# Mutations in an antibody Fv directed at a MalT-like TPR domain

The binder covers a mostly helical surface of a MalT-like TPR region domain-containing protein from Pseudomonadota, where acidic and aromatic side chains lie close together. All structures and binding changes described here are predictions of a computational model, not observations.

Target sequence: MTPPSLQMDDAVYERLNKLCEAGNQAVAEKRFDAAVTCFNDAWEWVPEPKKDWEASTWILTAIGDCYFRLRDLKSARPVLEYALRCPGGPGNAFVHLRLGQVLLDLGERDAAADELMHAYKGGGAELFAEDDPKYLAFLATRAQL

Starting Fv: VH: EVQLQQSGAELVKAGASVKLSCPASGLFFRFYSSHWVKQRPEQGLEWIGRIYHLRGITKFDPKFQGKATITADTSSNTAYLQLSSLTSEDTAVYYCARRSGNSFLYWGQGTTLTVSS VL: DIQMTQSSSSFSVSLGDRVTITCKATEDIYKSVAWYQQKPGSAPRLLISGASTLRTGVPSRFSGSGSGKDYTLSITSLQTEDVATYYCQQVYDYPVTFGGGTKLEIK

Predicted structure:
Amino acid sequence: MTPPSLQMDDAVYERLNKLCEAGNQAVAEKRFDAAVTCFNDAWEWVPEPKKDWEASTWILTAIGDCYFRLRDLKSARPVLEYALRCPGGPGNAFVHLRLGQVLLDLGERDAAADELMHAYKGGGAELFAEDDPKYLAFLATRAQL
Amino acid sequence: EVQLQQSGAELVKAGASVKLSCPASGLFFRFYSSHWVKQRPEQGLEWIGRIYHLRGITKFDPKFQGKATITADTSSNTAYLQLSSLTSEDTAVYYCARRSGNSFLYWGQGTTLTVSS
Amino acid sequence: DIQMTQSSSSFSVSLGDRVTITCKATEDIYKSVAWYQQKPGSAPRLLISGASTLRTGVPSRFSGSGSGKDYTLSITSLQTEDVATYYCQQVYDYPVTFGGGTKLEIK
């Protein structure tokens, strides 16, 4: 019954959602530092074991995306790697995209190609369209697209 | 499963500073927080503040602003509480704790601080 | 700030008694209440989270209930090892706050 049997207390879930909504609003306003604080506050509300919740995947992805946008790549990498270990993380094209982009910008080229290929398989070229074209161009040097 | 193994008892003179440590076992230290709690002799529990470990983001109860500093070192999996300008009111047991959802699930054994004149 | 008030600082109890400890918040805290047991020389031990969820390993004679501002911890058939001080705690908003504690003493 993963995750249907793993039910979050309604009050915890509602509080977590309010904090995530505030984080999303801050992202929309491009206030990424404020957004990170909101999503970390939400993360605090996730019960143990945190890795077993679908909410963990969403929250960690949001935190990792904010760090990527802040160019804090060293903080973004471990957060996105952890998201891939949570429910709904493996095979999530956006998580693979952001992790692949972070890895490339950190100089981890082989690992980046692997992650970007997972992203491409899941979302195609359109998934890359809003970001710097260098990421899809790099992937094209490693694989026939 | 997390174990919080706090540093040993401290005897420190009034006016000095002290730094208490809370090494943590287990995985994923960088994705957690540490909370600090004060308990004076025969008194209740007072929350001091917390730190989100990865970026060192802190929050304090206003009455500990300027008294307490909280830091974390993700390379050693250790959180720290520093107390400055010690007085007899700082004589207490200090606990570190780990929050999970709506409770503090894991607690260190406590560090006794005695402030001498 | 949200204050937590436990109505009694101590209870005189007998073995086998049913004991009820109450805790009142100054604002609705939406069941974001934990209960802790503390014995002299030891750290607090989590008993109940989310007002009513018993932590694994805590005896079933412990239970919690409540909503809004009013919460209770109950112990049925009190045992000698239950002689301790009990604290409620809210984590709904910062600063995190605890009740003043209720000490159980044997008559």

Residues are numbered sequentially along each chain, not by an antibody scheme. Binder residues carry HC (heavy chain) or LC (light chain), and unprefixed residues belong to the target. The heavy chain covers the helical stretch from N40 to W45, the loop around E48, and a patch running from Y67 to R85. The light chain lies over R15 and W45. Each mutant is made from, and compared with, the best design so far.

## HC Y32D

HC Y32, in CDR-H1, hydrogen-bonds to E48 and rests against E48 and K50. According to the prediction, aspartate here makes the binder much worse at holding the target. The mutant has no reliable pose. Losing the ring and bringing a negative charge toward E48 probably both contribute.

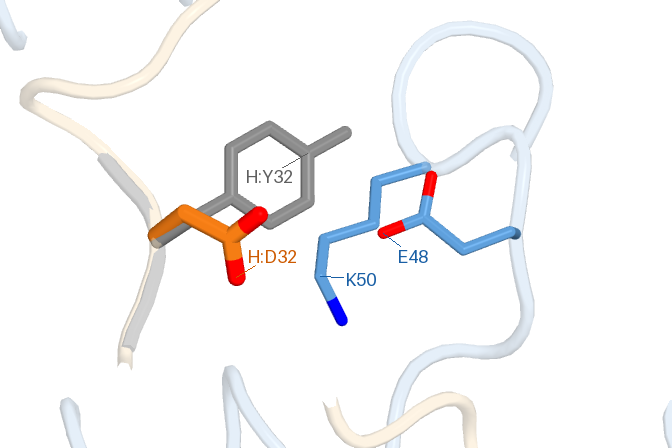
HC Y32D near E48 and K50, with the old side chain gray, the new one orange and target residues blue, as in all close-ups. Here and below, any dashes link polar atoms that lie close in one sampled model; the text goes by what most predictions agree on, which may be fewer bonds.

## HC Y52H

HC Y52, in CDR-H2, lies against N40 and E44 and hydrogen-bonds to D41. The predicted outcome for histidine is a large loss of affinity. The model cannot place this mutant with confidence. The shorter side chain may be unable to reach D41 while covering its neighbors.

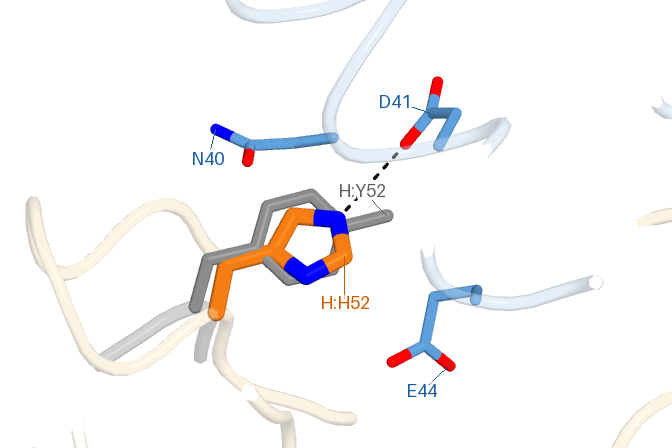
HC Y52H with N40, D41 and E44.

## HC R55K

HC R55, in CDR-H2, packs against Y67 and forms a salt bridge with D72. The computed verdict on the lysine variant is an improved binder, and it becomes the best design so far. Lysine keeps both interactions, so the contacts do not explain the gain. Its slimmer charged tip may fit more easily.

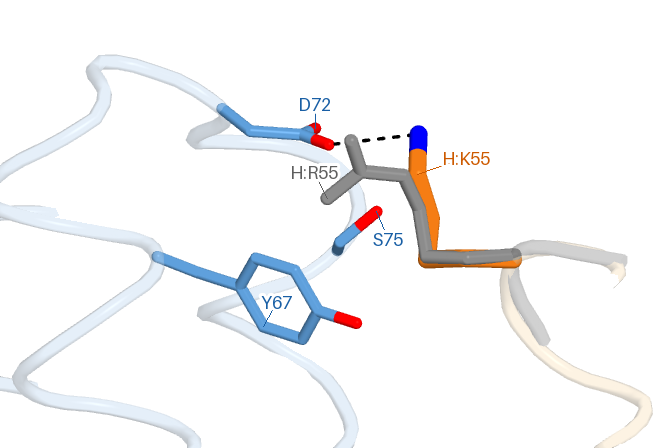
HC R55K with Y67, D72 and S75.

## HC S100D

HC S100, in CDR-H3, lies against E48 and hydrogen-bonds to its backbone. Aspartate is predicted to make the binder better at holding the target, and it is carried forward alongside HC R55K. The contacts with E48 persist, HC R99 and HC N102 now pack against W45, and HC L105 leaves E48. Charge alone would argue against an acid beside E48, so the benefit may come from the loop settling onto W45.

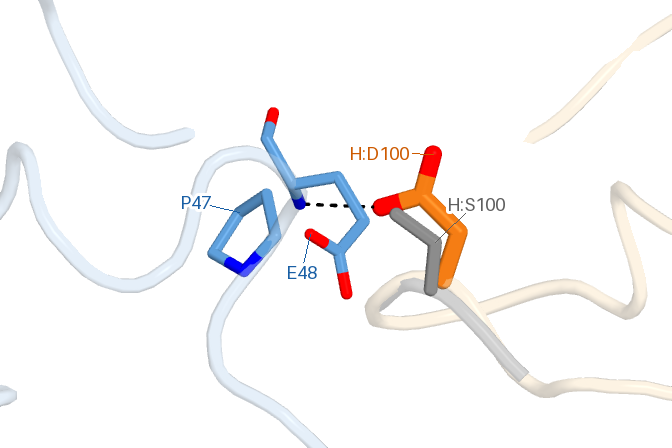
HC S100D with P47 and E48.

## HC R99G

HC R99, in CDR-H3, now rests on both E44 and W45. For glycine, the model predicts a large loss of affinity. No dependable pose emerges. Removing the side chain likely leaves a gap, takes positive charge from an acidic region and loosens the loop.

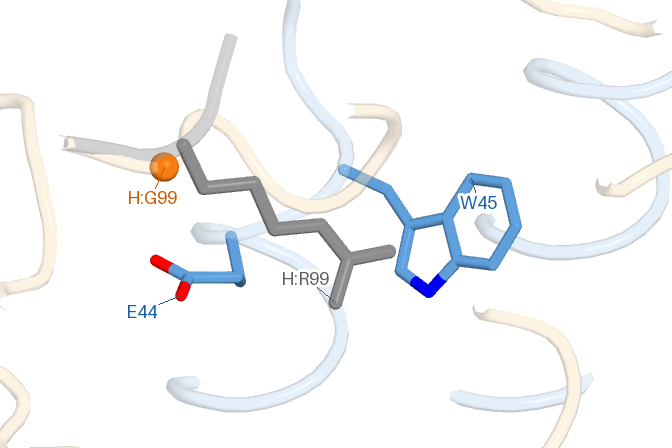
HC R99G with E44 and W45, the mutant laid onto the earlier design's pose.

## HC Y52M

Methionine replaces the tyrosine that covers N40 and E44 and bonds to D41. This variant is computed to be a severely impaired binder. It keeps the packing but loses the hydrogen bond, and HC H35 and HC R99 lose their contacts with E44. HC R50 gains packing and a salt bridge with E44, and HC K55 bonds to S75, evidently without compensating. As with histidine, the site seems to need tyrosine's long, hydroxyl-tipped ring.

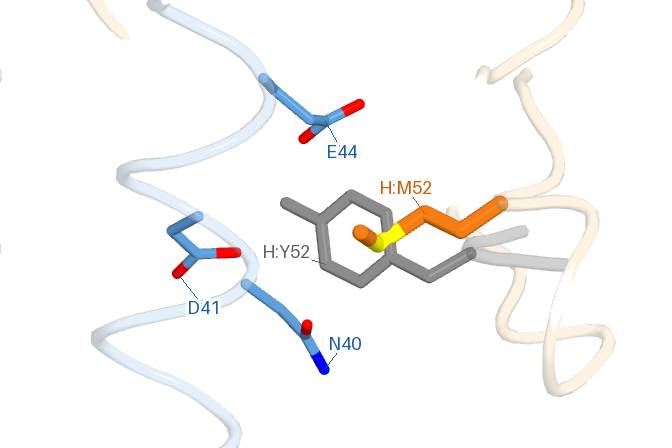
HC Y52M with N40, D41 and E44.

## HC L54I

HC L54, in CDR-H2, only grazes Y67, S75 and V79. According to the prediction, isoleucine greatly weakens the binder's hold on the target. It grazes the same residues, leaving the loss unexplained by contacts. Branching next to the backbone may strain the loop.

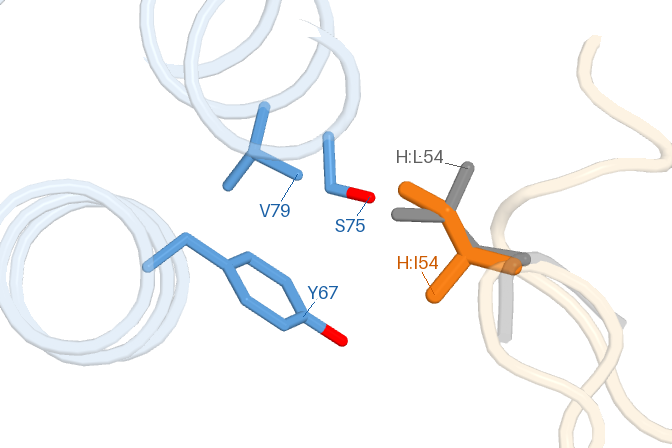
HC L54I with Y67, S75 and V79.

## LC Y94L

LC Y94, in CDR-L3, makes faint contact with D41 and E44. The predicted outcome for leucine is a loss of affinity. The new side chain has no consistent contact with the target. A shorter, nonpolar group presumably offers these acids little.

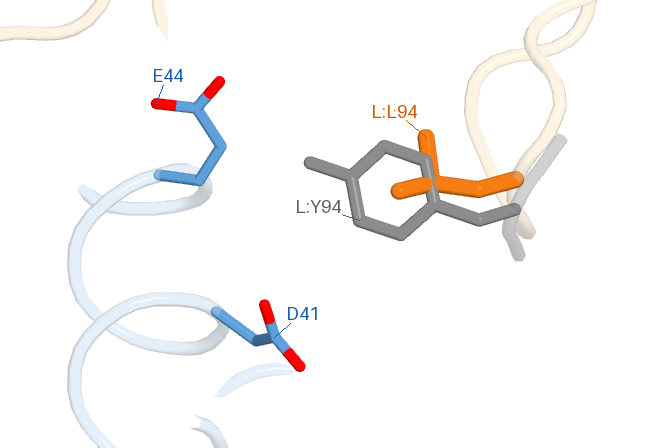
LC Y94L with D41 and E44.

## LC S32F

LC S32, in CDR-L1, brushes W45 in the best design so far. The model's verdict on the phenylalanine variant is a strongly impaired binder. The ring does pack against A11, V12 and W45, so added contact is no guarantee of a gain. Its bulk may keep neighboring loops from seating properly.

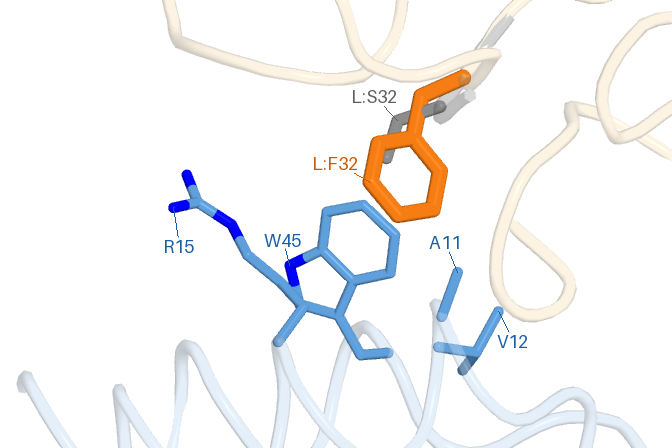
LC S32F with A11, V12, R15 and W45.

## HC Y52H with HC R55K+S100D present

Histidine is now tested on the updated background, where HC Y52 still lies on N40 and E44 and bonds to D41. It is again predicted to make the binder far worse at holding the target. The pose is once more uncertain, suggesting that the retained mutations do not relieve the need for tyrosine.

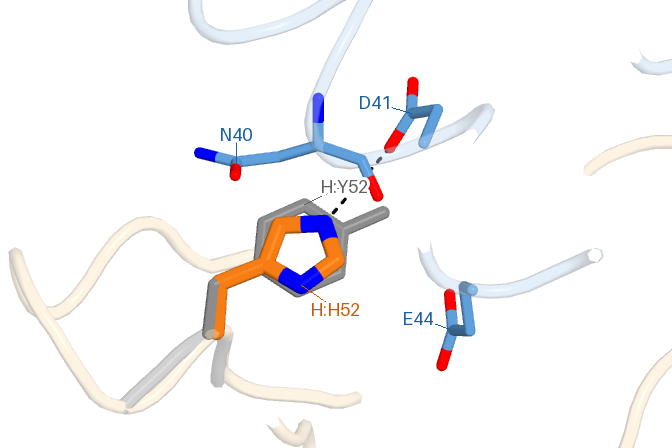
HC Y52H with the target's N40, D41 and E44.

## LC Y94F

This mutation removes only the hydroxyl from LC Y94, which sits lightly against D41 and E44. The computed result is a large loss of affinity. Phenylalanine just reaches D41, while HC Y52 gains hydrogen bonds to the backbone of N40 and D41. Both replacements at LC 94 lack the hydroxyl, which may matter beside these acids, although the contacts do not show why phenylalanine costs more than leucine.

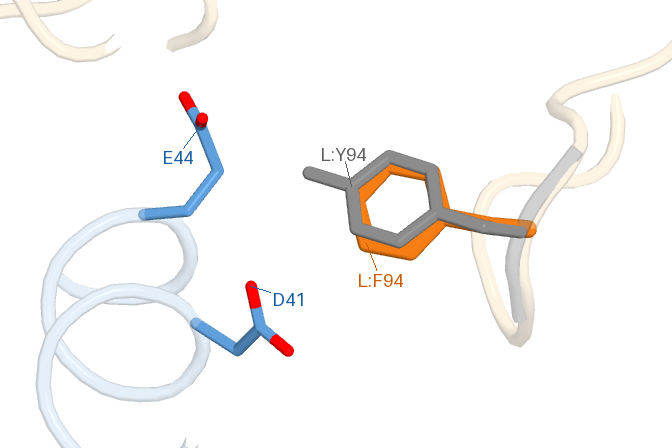
LC Y94F with D41 and E44.

## HC G101N

HC G101, in CDR-H3, skims the stretch from E44 to P47. The asparagine variant is predicted to be a roughly equivalent binder, and glycine stays. Asparagine packs against W45 and P47 and forms a backbone-to-backbone hydrogen bond with E44. However, HC R99 leaves W45, HC N102 leaves V12 and W45, and HC D100 comes close to the like charge of E48. The gains and losses appear to cancel.

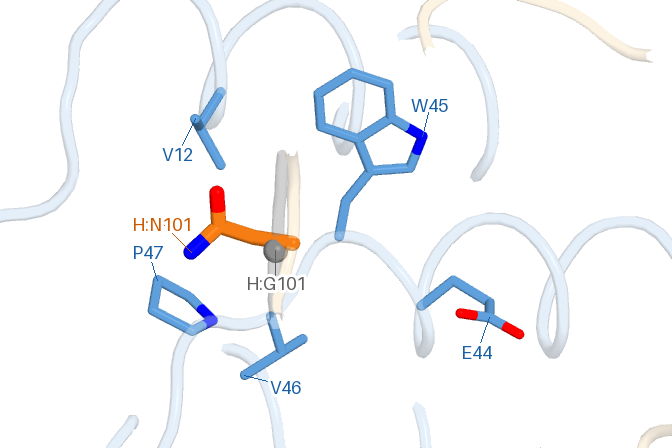
HC G101N with V12, E44, W45, V46 and P47.

## HC R50K

HC R50, in CDR-H2, forms a salt bridge with D41. According to the prediction, lysine leaves the binder much less able to hold the target. It pairs with both D41 and E44, but the pose shifts: HC S33 loses its hydrogen bond to E44, and HC Y52 loses its bond to D41 and its packing on E44. Arginine's geometry probably keeps this network aligned in a way that charge alone cannot.

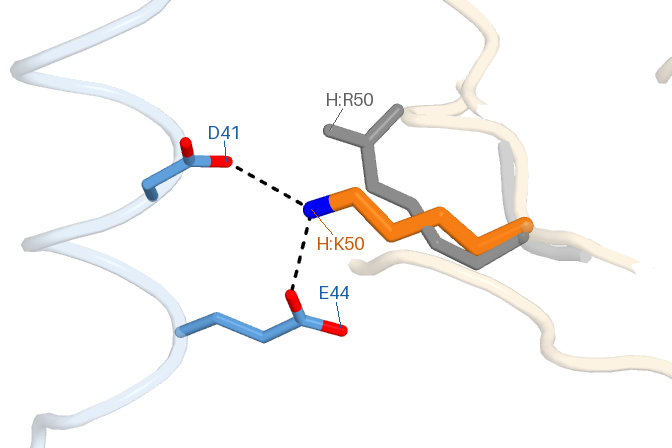
HC R50K with D41 and E44.

## LC V91F

LC V91, in CDR-L3, is in marginal contact with W45. The predicted outcome for phenylalanine is a steep loss of affinity. The complex has no well-defined pose, perhaps because the ring crowds W45 or the surrounding binder loops.

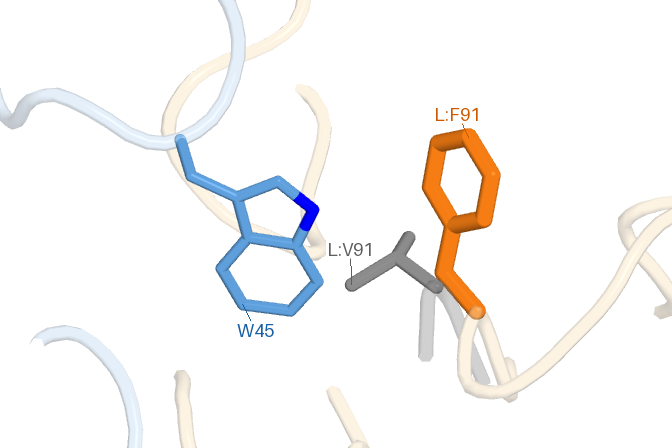
LC V91F with W45.

## LC V91L

Leucine is a smaller enlargement of the same valine at the edge of W45. The computed verdict is a heavily impaired binder. This mutant also lacks a trustworthy pose. Together, the two substitutions suggest that there is little room beyond a valine.

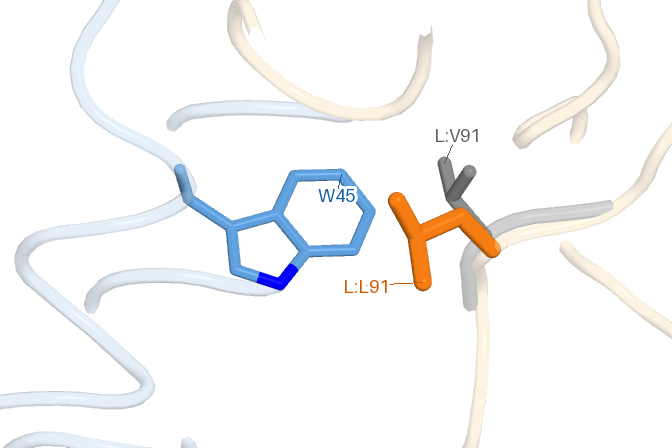
LC V91L with W45, the mutant laid onto the earlier design's pose.

## HC S34T

HC S34, in CDR-H1, has no lasting contact with the target. The model predicts that threonine makes the binder better at holding the target, and this mutant becomes the best design so far. Threonine makes no lasting contact either, so any effect is presumably indirect. It may steady the strand between HC S33 and HC H35, both of which bond to E44.

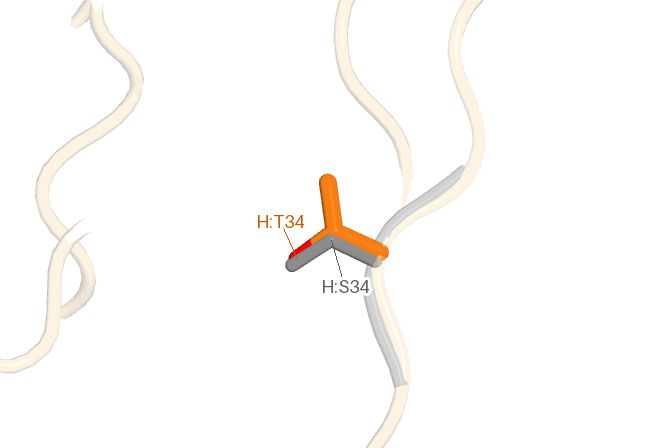
HC S34T, with no target residue close enough to be drawn.

## HC F31Y

HC F31, in CDR-H1, packs against P78, V79 and Y82 and makes a backbone hydrogen bond to W43. For tyrosine, the predicted outcome is a loss of affinity. All of these contacts remain, and a hydrogen bond to the backbone of P78 is added. That bond may not repay the cost of burying a hydroxyl in a largely nonpolar patch.

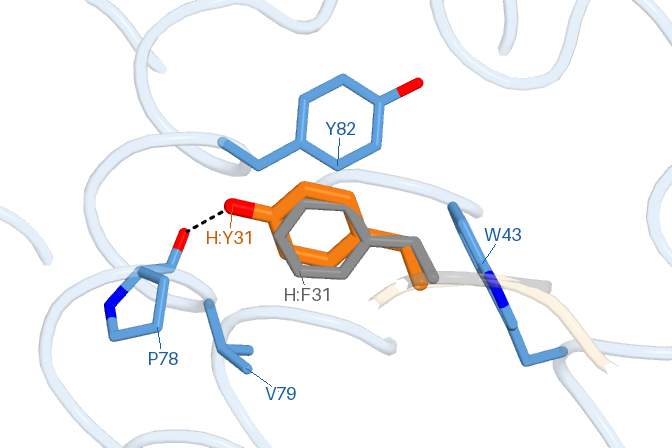
HC F31Y with W43, P78, V79 and Y82.

## Final design

The best design overall is HC S34T+R55K+S100D. It is predicted to bind far better than the starting Fv, with a confidently modelled interface.

Final Fv: VH: EVQLQQSGAELVKAGASVKLSCPASGLFFRFYSTHWVKQRPEQGLEWIGRIYHLKGITKFDPKFQGKATITADTSSNTAYLQLSSLTSEDTAVYYCARRDGNSFLYWGQGTTLTVSS VL: DIQMTQSSSSFSVSLGDRVTITCKATEDIYKSVAWYQQKPGSAPRLLISGASTLRTGVPSRFSGSGSGKDYTLSITSLQTEDVATYYCQQVYDYPVTFGGGTKLEIK

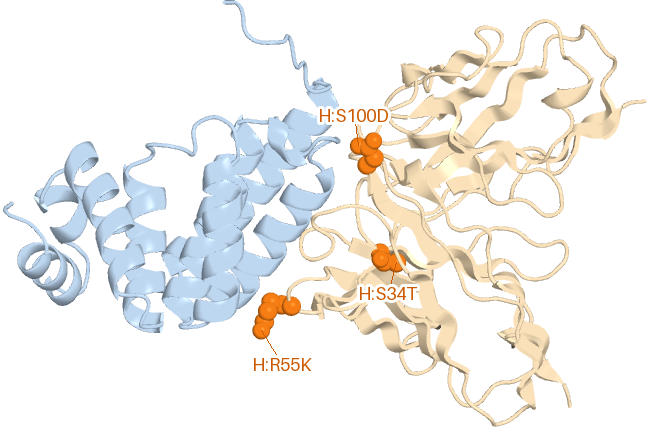
The final complex, with the target pale blue, the binder pale orange and side chains that differ from the start as orange spheres.

## What the predictions favor against this target

The acids D41 and E44 appear to anchor the interface. The predictions favor arginine at HC 50 and tyrosine at HC 52 and LC 94 around them, with the long HC R99 spanning E44 and W45. The E48 loop suits tyrosine at HC 32 and aspartate at HC 100. The patch formed by P78, V79 and Y82 prefers phenylalanine to tyrosine at HC 31, while Y67 and D72 prefer lysine to arginine at HC 55. Leucine at HC 54 and threonine at HC 34 are favored despite little or no direct contact.

HC S33 and HC H35 also bond to E44, HC N102 covers V12 and W45, HC R30 rests on P78, and LC Y92 and LC D93 hold R15, but none of these positions is varied here.

The predictions argue against adding bulk beside W45 at LC 32 or LC 91, putting an acid at HC 32, and removing the tyrosine hydroxyls near D41. They also warn against judging a mutation by its new contacts or its chemical similarity: added contacts often accompany weaker computed binding, and the arginine-to-lysine change that helps at HC 55 is very costly at HC 50.